# Shaping a nanobody against a RelE/ParE family toxin

An aspartate sits just after a proline in one loop of the target, placing a negative charge beside a largely hydrophobic stretch of strands. The target is a type II toxin-antitoxin system toxin of the RelE/ParE family, from Xanthomonadaceae, and the binder is a 123-residue nanobody.

Target sequence: MAVEWSKQAADERERLFRELDAKNPQAADRQDDAIGTLAGSLDGVASYQRLPDGTHFVPVKGYPVVLLYDRDPATGNATVLDLAPTRSDWKSTA

Starting nanobody: QVQLVESGGGLVQAGGSLRLSCAASGSIFNILLMGWYRQAPGKERELVAAINRSGITYYADSVKGRFTISRDNAKNTVYLQMNSLKPEDTAVYYCNFNVLESSGGPFQLIAYWGKGTPVTVSS

All structures and outcomes here are computed, with each effect inferred by comparing predicted complexes, and nothing is measured. Residues are numbered sequentially along each chain, not by an antibody scheme. Each candidate is built on the best design so far, called the parent sequence, and every change is in the binder.

## Candidate 1: positions 30 and 109

With Asn30 to Ser and Leu109 to Asp in place, predicted binding is weaker than for the parent sequence. In the parent, Asn30 of CDR1 hydrogen-bonds to the backbone of target Pro85 and rests against Thr86, while Leu109 of CDR3 covers target Leu51 and Phe57. The candidate has no reliable modelled placement. Serine may be too short for the hydrogen bond, and aspartate is a poor partner for a hydrophobic patch, but the effects cannot be separated. Neither change is kept.

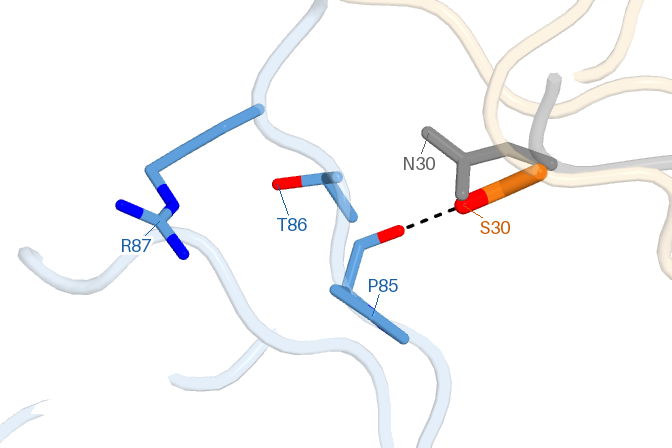
Asn30 to Ser near target Pro85, Thr86 and Arg87, with the old side chain gray, the new one orange and the target's residues blue. Each close-up shows one of several predicted models, with close polar atoms joined by dashes; the text goes by what most predictions agree on, which may be fewer bonds.

## Candidate 2: positions 29, 33 and 52

Bottom line on Phe29 to Ser, Leu33 to Ile and Asn52 to Gln: greatly improved predicted binding. The nanobody repositions. In CDR1, Ser29 gives up the phenylalanine's contact with target Arg87 and only grazes Ser88, while Ile33 keeps target Pro52 and Asp53 and adds Leu51. In CDR2, Asn52 had no consistent partner, whereas the longer Gln52 hydrogen-bonds to target Asp53 and Thr55. Added packing and polar reach plausibly both help, though no change is isolated. This candidate becomes the parent sequence.

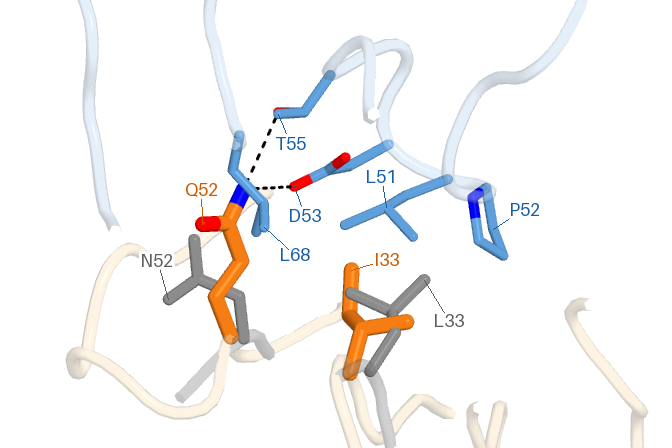
Leu33 to Ile and Asn52 to Gln with target Leu51, Pro52, Asp53, Thr55 and Leu68.

## Candidate 3: positions 32 and 101

As long as Leu32 to Ile and Glu101 to Asn are included, the binder is expected to track the parent sequence closely. Ile32 in CDR1 retains target Leu51 and adds Leu68, exchanging one hydrophobic shape for another without evident benefit. Position 101 in CDR3 has no lasting target contact in either form. The parent stays.

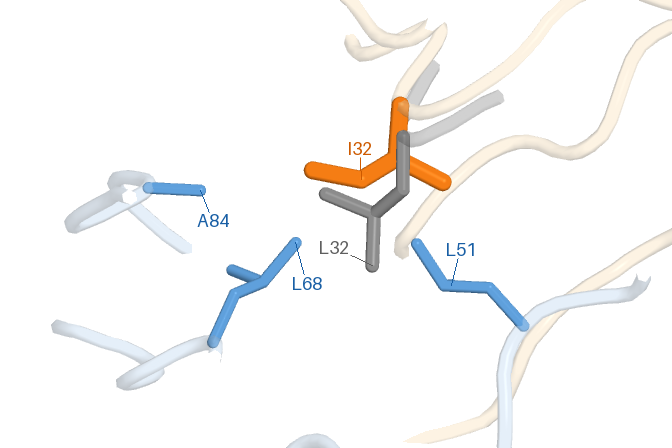
Leu32 to Ile beside target Leu51, Leu68 and Ala84.

## Candidate 4: positions 101 and 102

This candidate carries Glu101 to Asn and Ser102 to Lys, and is predicted to bind far more weakly than the parent sequence. Neither original CDR3 residue holds the target steadily, yet the new complex cannot be placed with confidence. Since Asn101 was tolerated in candidate 3, suspicion falls on the lysine or the combination. Added positive charge near target Arg87 could be unfavorable, but the contacts do not establish this. Both changes are dropped.

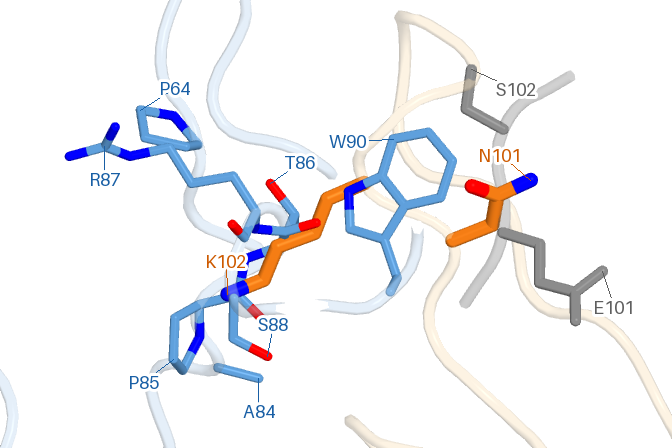
Ser102 to Lys and Glu101 to Asn, laid onto the parent's pose, near target Thr86, Arg87, Ser88 and Trp90.

## Candidate 5: positions 53 and 102

The binder is modified through Arg53 to Asn and Ser102 to Tyr, and its predicted affinity falls. Arg53 in CDR2 forms a salt bridge with target Asp82, hydrogen-bonds to the backbone of Leu83 and lies against Ala84. The short, neutral asparagine keeps none of this, and Tyr102 merely brushes target Trp90. As the binder shifts, its Ser29 meets target Arg87 and its Phe107 leaves Thr86. Losing the arginine is the likelier cause, and the parent is retained.

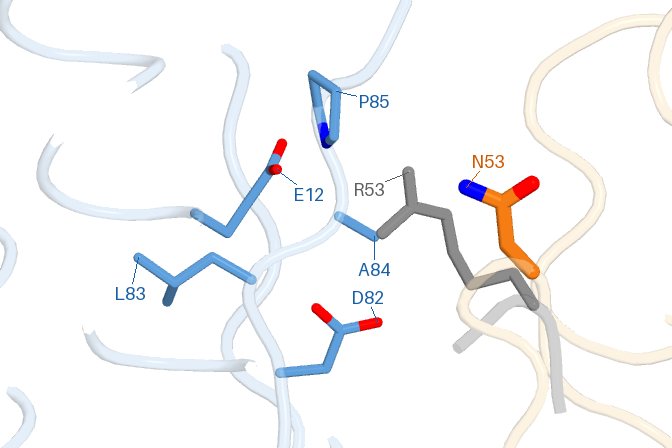
Arg53 to Asn with target Glu12, Asp82, Leu83 and Ala84.

## Candidate 6: positions 98 and 101

With Asn98 to His and Glu101 to Asn in place, modelled binding is about the same as for the parent sequence. Histidine at CDR3 position 98 sits against target Pro52 as asparagine did, suggesting room for either side chain. Asn101 again finds no regular partner, and binder Leu32 picks up target Leu68. Neither change carries forward.

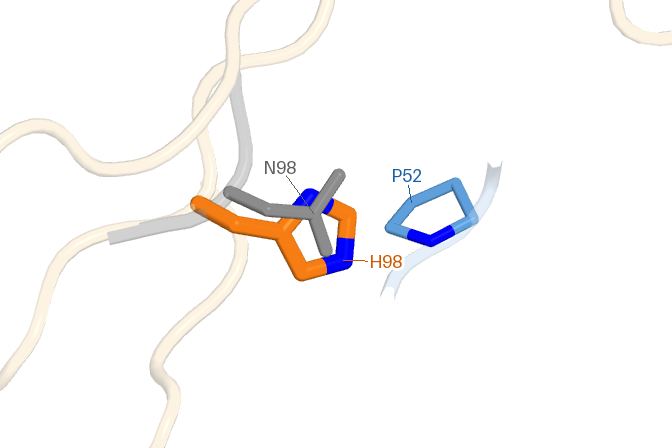
Asn98 to His beside target Pro52.

## Candidate 7: positions 50 and 109

Bottom line on Ala50 to Arg and Leu109 to Tyr: much poorer predicted binding. In the parent, Ala50 of CDR2 lies at the edge of target Asp53, and Leu109 fits against target Leu51 and Phe57. No dependable arrangement emerges for the candidate. An arginine near an aspartate looks attractive, but it needs space, and either enlarged side chain might crowd the interface. The parent stands.

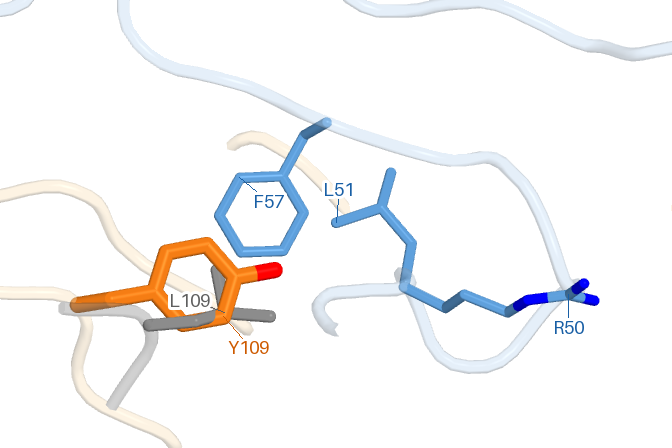
Leu109 to Tyr, laid onto the parent's pose, with target Arg50, Leu51 and Phe57.

## Candidate 8: positions 53 and 100

As long as Arg53 to Tyr and Leu100 to Met are included, the binder is expected to underperform the parent sequence by a wide margin. Tyr53 leans on target Pro85, abandoning the arginine's bonds to Asp82 and Leu83. Met100 in CDR3 keeps target Val66 and Thr86, adds Phe57 and makes a main-chain hydrogen bond with Arg87. In the shifted complex, binder Ser54 hydrogen-bonds to target Asp82, while binder Ile56 loses Leu81. The new contacts apparently cannot replace the charge pair, and the candidate is set aside.

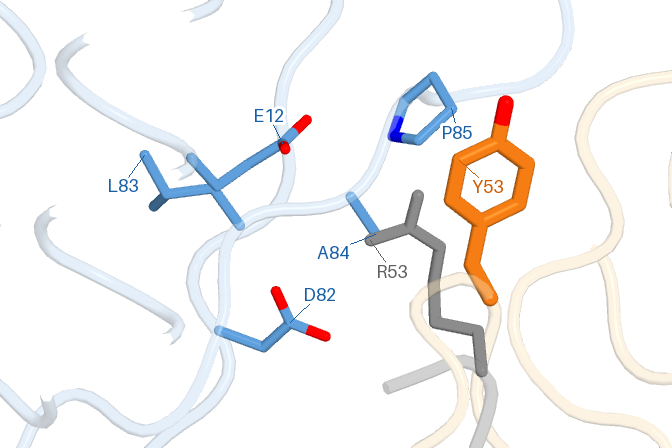
Arg53 to Tyr with target Asp82, Leu83, Ala84 and Pro85.

## Candidate 9: positions 98, 102 and 108

This candidate combines Asn98 to His, Ser102 to Thr and Gln108 to Glu, and is predicted to bind about as strongly as the parent sequence. His98 preserves the contact with target Pro52, Thr102 only skims target Thr86 and Arg87, and position 108 remains unengaged. These CDR3 changes leave the interface much as it was, so the parent is kept.

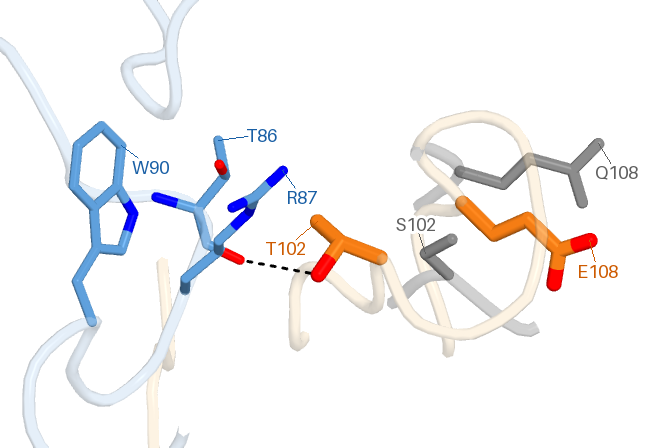
Ser102 to Thr and Gln108 to Glu near target Thr86, Arg87 and Trp90.

## Candidate 10: positions 29, 33 and 53

The binder is modified through Ser29 to Arg, Ile33 to Val and Arg53 to His, and its computed affinity falls sharply. The complex has no trustworthy placement, so explanations rest on the parent's contacts. Valine offers less surface to target Leu51, Pro52 and Asp53. Histidine, shorter and mostly neutral, is unlikely to reproduce the salt bridge to target Asp82. Arg29 also introduces charge near target Ser88. Any of these could contribute, and none is kept.

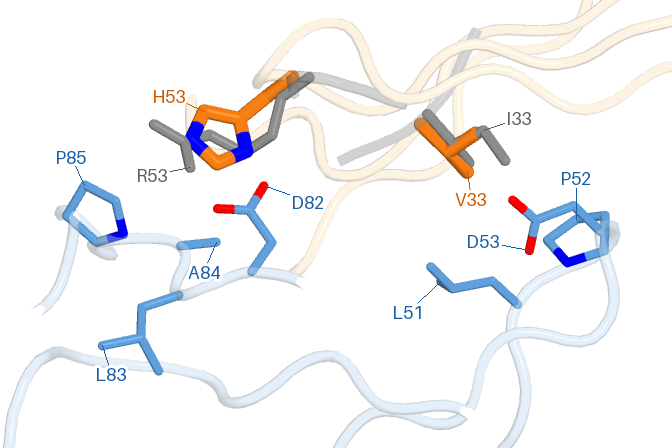
Arg53 to His and Ile33 to Val with target Leu51, Pro52, Asp53, Asp82 and Leu83.

## Candidate 11: positions 53, 56 and 102

With Arg53 to Met, Ile56 to Leu and Ser102 to Ala in place, predicted binding is much weaker than for the parent sequence. Methionine is long enough to lie along target Ala84 and Pro85, but has no charge to offer Asp82. In CDR2, Leu56 loses the isoleucine's packing against target Leu81, while Ala102 meets target Trp90. The binder moves, gaining some contacts but surrendering those of its Ser54, Leu100 and Phe107 with target Gln8, Val66 and Thr86, respectively. Length alone seems insufficient at position 53. The parent stays.

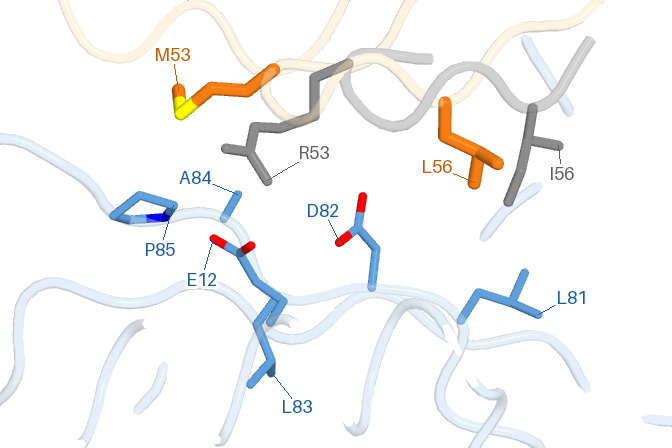
Arg53 to Met and Ile56 to Leu with target Leu81, Asp82, Ala84 and Pro85.

## Candidate 12: positions 27 and 29

Bottom line on Ser27 to Pro and Ser29 to Leu: predicted binding essentially unaffected. Neither new CDR1 residue engages the target consistently, and only a glancing contact with target Ser88 is lost from position 29. A shift brings binder Asn30 against target Pro85 and binder Glu101 against Arg87, with no net advantage. This part of CDR1 appears peripheral, and the parent is unchanged.

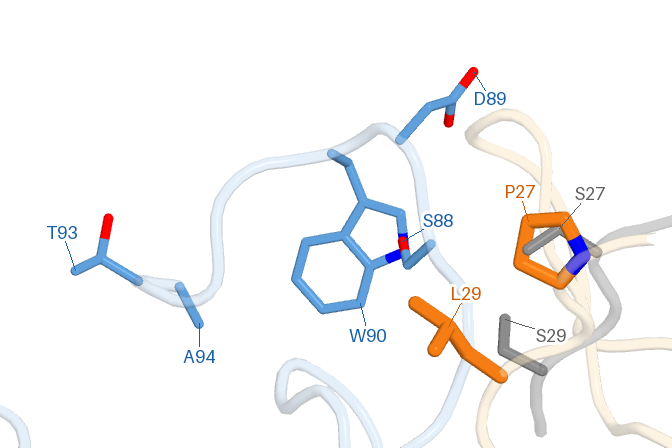
Ser29 to Leu and Ser27 to Pro near target Ser88, Asp89 and Trp90.

## Candidate 13: positions 53 and 102

As long as Arg53 to Tyr and Ser102 to Thr are included, the binder is expected to fall far short of the parent sequence. Tyr53 rests on target Ala84 and Pro85 without the salt bridge. Thr102 contacts target Ser88 and hydrogen-bonds through its backbone to Trp90, while binder Ser54 and Ile56 close on target Asp82. Because Thr102 was tolerated in candidate 9, the evidence points toward position 53. Neutral neighbors seem not to compensate for the arginine, and the parent is retained.

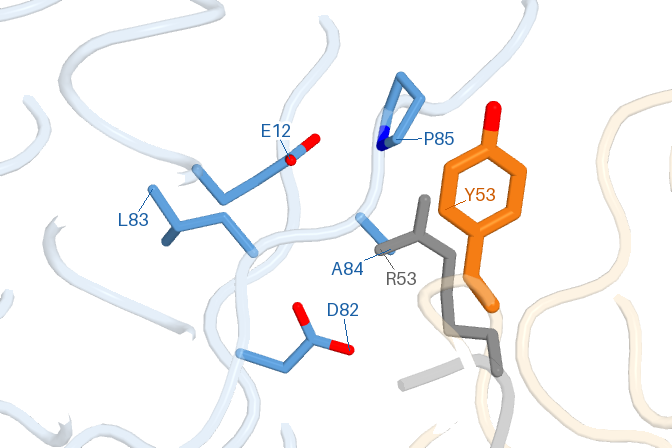
Arg53 to Tyr beside target Glu12, Asp82, Ala84 and Pro85.

## Candidate 14: positions 33 and 96

This candidate carries Ile33 to Phe and Asn96 to Thr, and is predicted to bind more weakly than the parent sequence. Phe33 touches the same target residues as isoleucine: Leu51, Pro52 and Asp53. Thr96, at the base of CDR3, loses a marginal contact with target Pro52, and framework Leu47 gains target Asp53. The contacts do not explain the decline, although a rigid ring may fit this loop less well. Both changes are discarded.

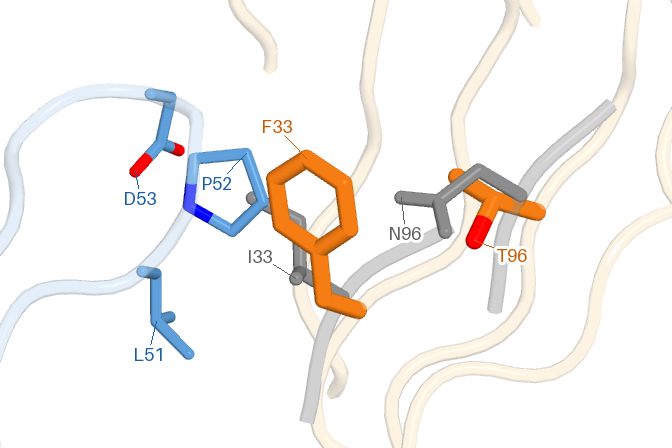
Ile33 to Phe and Asn96 to Thr with target Leu51, Pro52 and Asp53.

## Candidate 15: positions 32 and 96

The binder is modified through Leu32 to Ile and Asn96 to Gly, and its predicted affinity holds steady. Ile32 extends its packing from target Leu51 to Leu68 and Ala84, while Gly96 gives up a faint contact with target Pro52. Binder Asn30 gains target Pro85, but binder Arg53 approaches the like-charged target Arg15. Gains and costs may cancel, or all may be small. The parent stays.

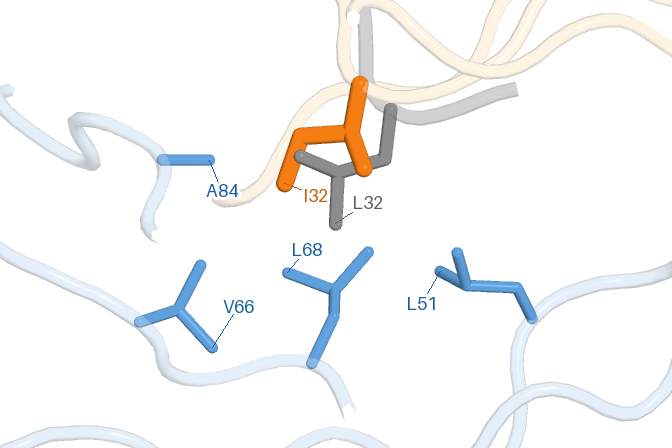
Leu32 to Ile with target Leu51, Val66, Leu68 and Ala84.

## Candidate 16: positions 30 and 58

With Asn30 to Leu and Tyr58 to Arg in place, predicted binding is stronger than for the parent sequence. Tyr58 in CDR2 simply lay against target Asp53. Arginine hydrogen-bonds to that residue's backbone and forms salt bridges with both Asp53 and Asp70. Leu30 forfeits the asparagine's hydrogen bond to the backbone of target Thr86 and only grazes Ala84 and Pro85.

The nanobody also resettles. Its Leu32 moves from target Leu51 to Phe57 and Leu68, its Ile33 gains Thr55, and both Ile33 and Leu47 leave target Pro52. The new charge pairing is the most plausible source of the gain, though the changes are not tested separately. This candidate becomes the parent sequence.

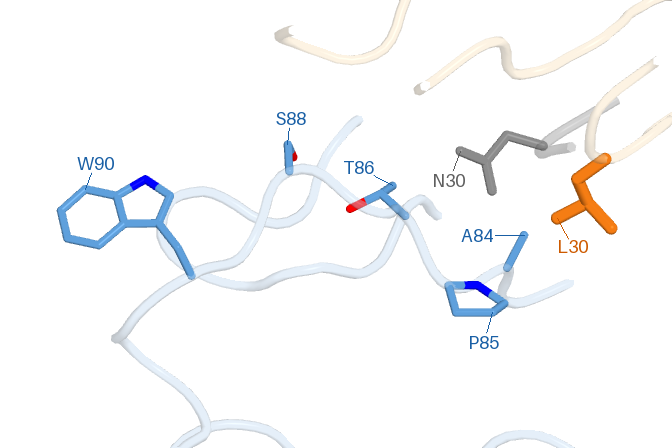
Asn30 to Leu near target Ala84, Pro85 and Thr86.

## Candidate 17: positions 52, 96 and 109

Bottom line on Gln52 to Arg, Asn96 to Asp and Leu109 to Val: far poorer predicted binding. Arg52 keeps the hydrogen bond to target Thr55, loses Leu81 and pairs with Asp53 and Asp70. Meanwhile binder Arg58 loses its salt bridge to target Asp53, suggesting that the two arginines compete. Asp96 stays at the margin of target Pro52, and the smaller Val109 still reaches target Leu51 and Phe57. Binder Ser54 and Leu100 gain contacts, but Arg53 loses packing against target Asp82 and Phe107 leaves target Phe57. The cause cannot be pinned on one change, and the parent stands.

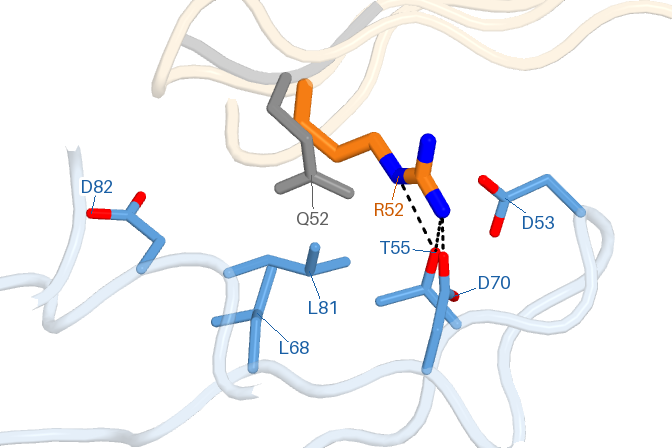
Gln52 to Arg with target Asp53, Thr55, Asp70 and Leu81.

## Candidate 18: positions 30, 33 and 58

As long as Leu30 to Asn, Ile33 to Leu and Arg58 to Tyr are included, the binder is expected to underperform the parent sequence. All three restore starting residues. Asn30 recovers its hydrogen bond to the backbone of target Thr86, but Tyr58 cannot form the salt bridges to target Asp53 and Asp70. Leu33 trades target Thr55 and Leu68 for Pro52, and binder Leu32 slips from target Phe57 and Leu68 to Leu51 and Val66. The result is consistent with the charge pairs mattering more than the recovered hydrogen bond. The parent is kept.

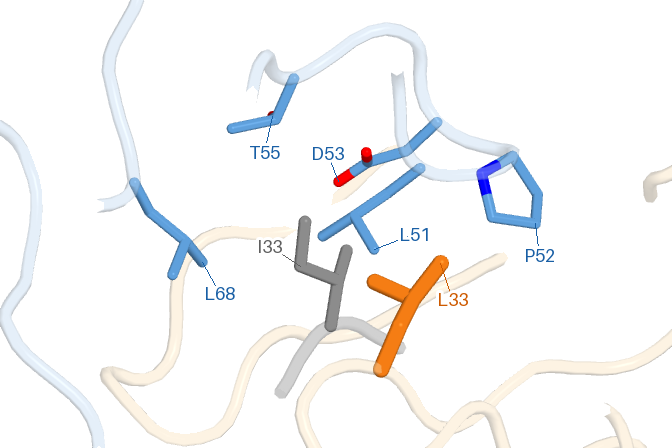
Ile33 to Leu with target Leu51, Pro52, Asp53, Thr55 and Leu68.

## The resulting design

The best design is candidate 16, which carries Phe29 to Ser, Asn30 to Leu, Leu33 to Ile, Asn52 to Gln and Tyr58 to Arg. Its interface is modelled with confidence, and it is predicted to bind far better than the starting nanobody.

Final sequence: QVQLVESGGGLVQAGGSLRLSCAASGSISLILIMGWYRQAPGKERELVAAIQRSGITRYADSVKGRFTISRDNAKNTVYLQMNSLKPEDTAVYYCNFNVLESSGGPFQLIAYWGKGTPVTVSS

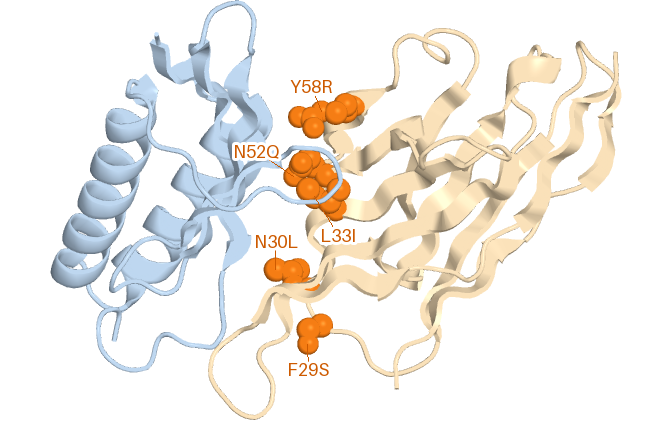
The whole final complex, with the target pale blue, the binder pale orange and the side chains that differ from the start shown as orange spheres.

## What this target wants

The predictions favor an arginine at each of two acidic sites. Binder Arg53 pairs with target Glu12 and Asp82 and bonds to the backbone of Leu83, and every candidate that replaces it fares worse. Binder Arg58 serves target Asp53 and Asp70. Nearby, position 52 appears best suited to a neutral glutamine that reaches target Thr55 and Leu81.

They also favor hydrophobic side chains over the target's strands and adjoining loop. Binder Leu32, Ile33, Leu100, Phe107 and Leu109 together cover target Leu51, Phe57, Val66 and Leu68, while Ile56 covers Leu81. Position 32 accepts isoleucine too. Binder Tyr37, Asn98 and Trp113 cradle target Pro52, with Tyr37 hydrogen-bonding to the loop's backbone.

The changes to avoid, judging from candidates that always combine several, are removing either arginine, adding another at 50 or 52, replacing Ile33 or Leu109, and placing lysine at 102. Binder positions 27, 101 and 108 tolerate the changes tried but offer no predicted gain.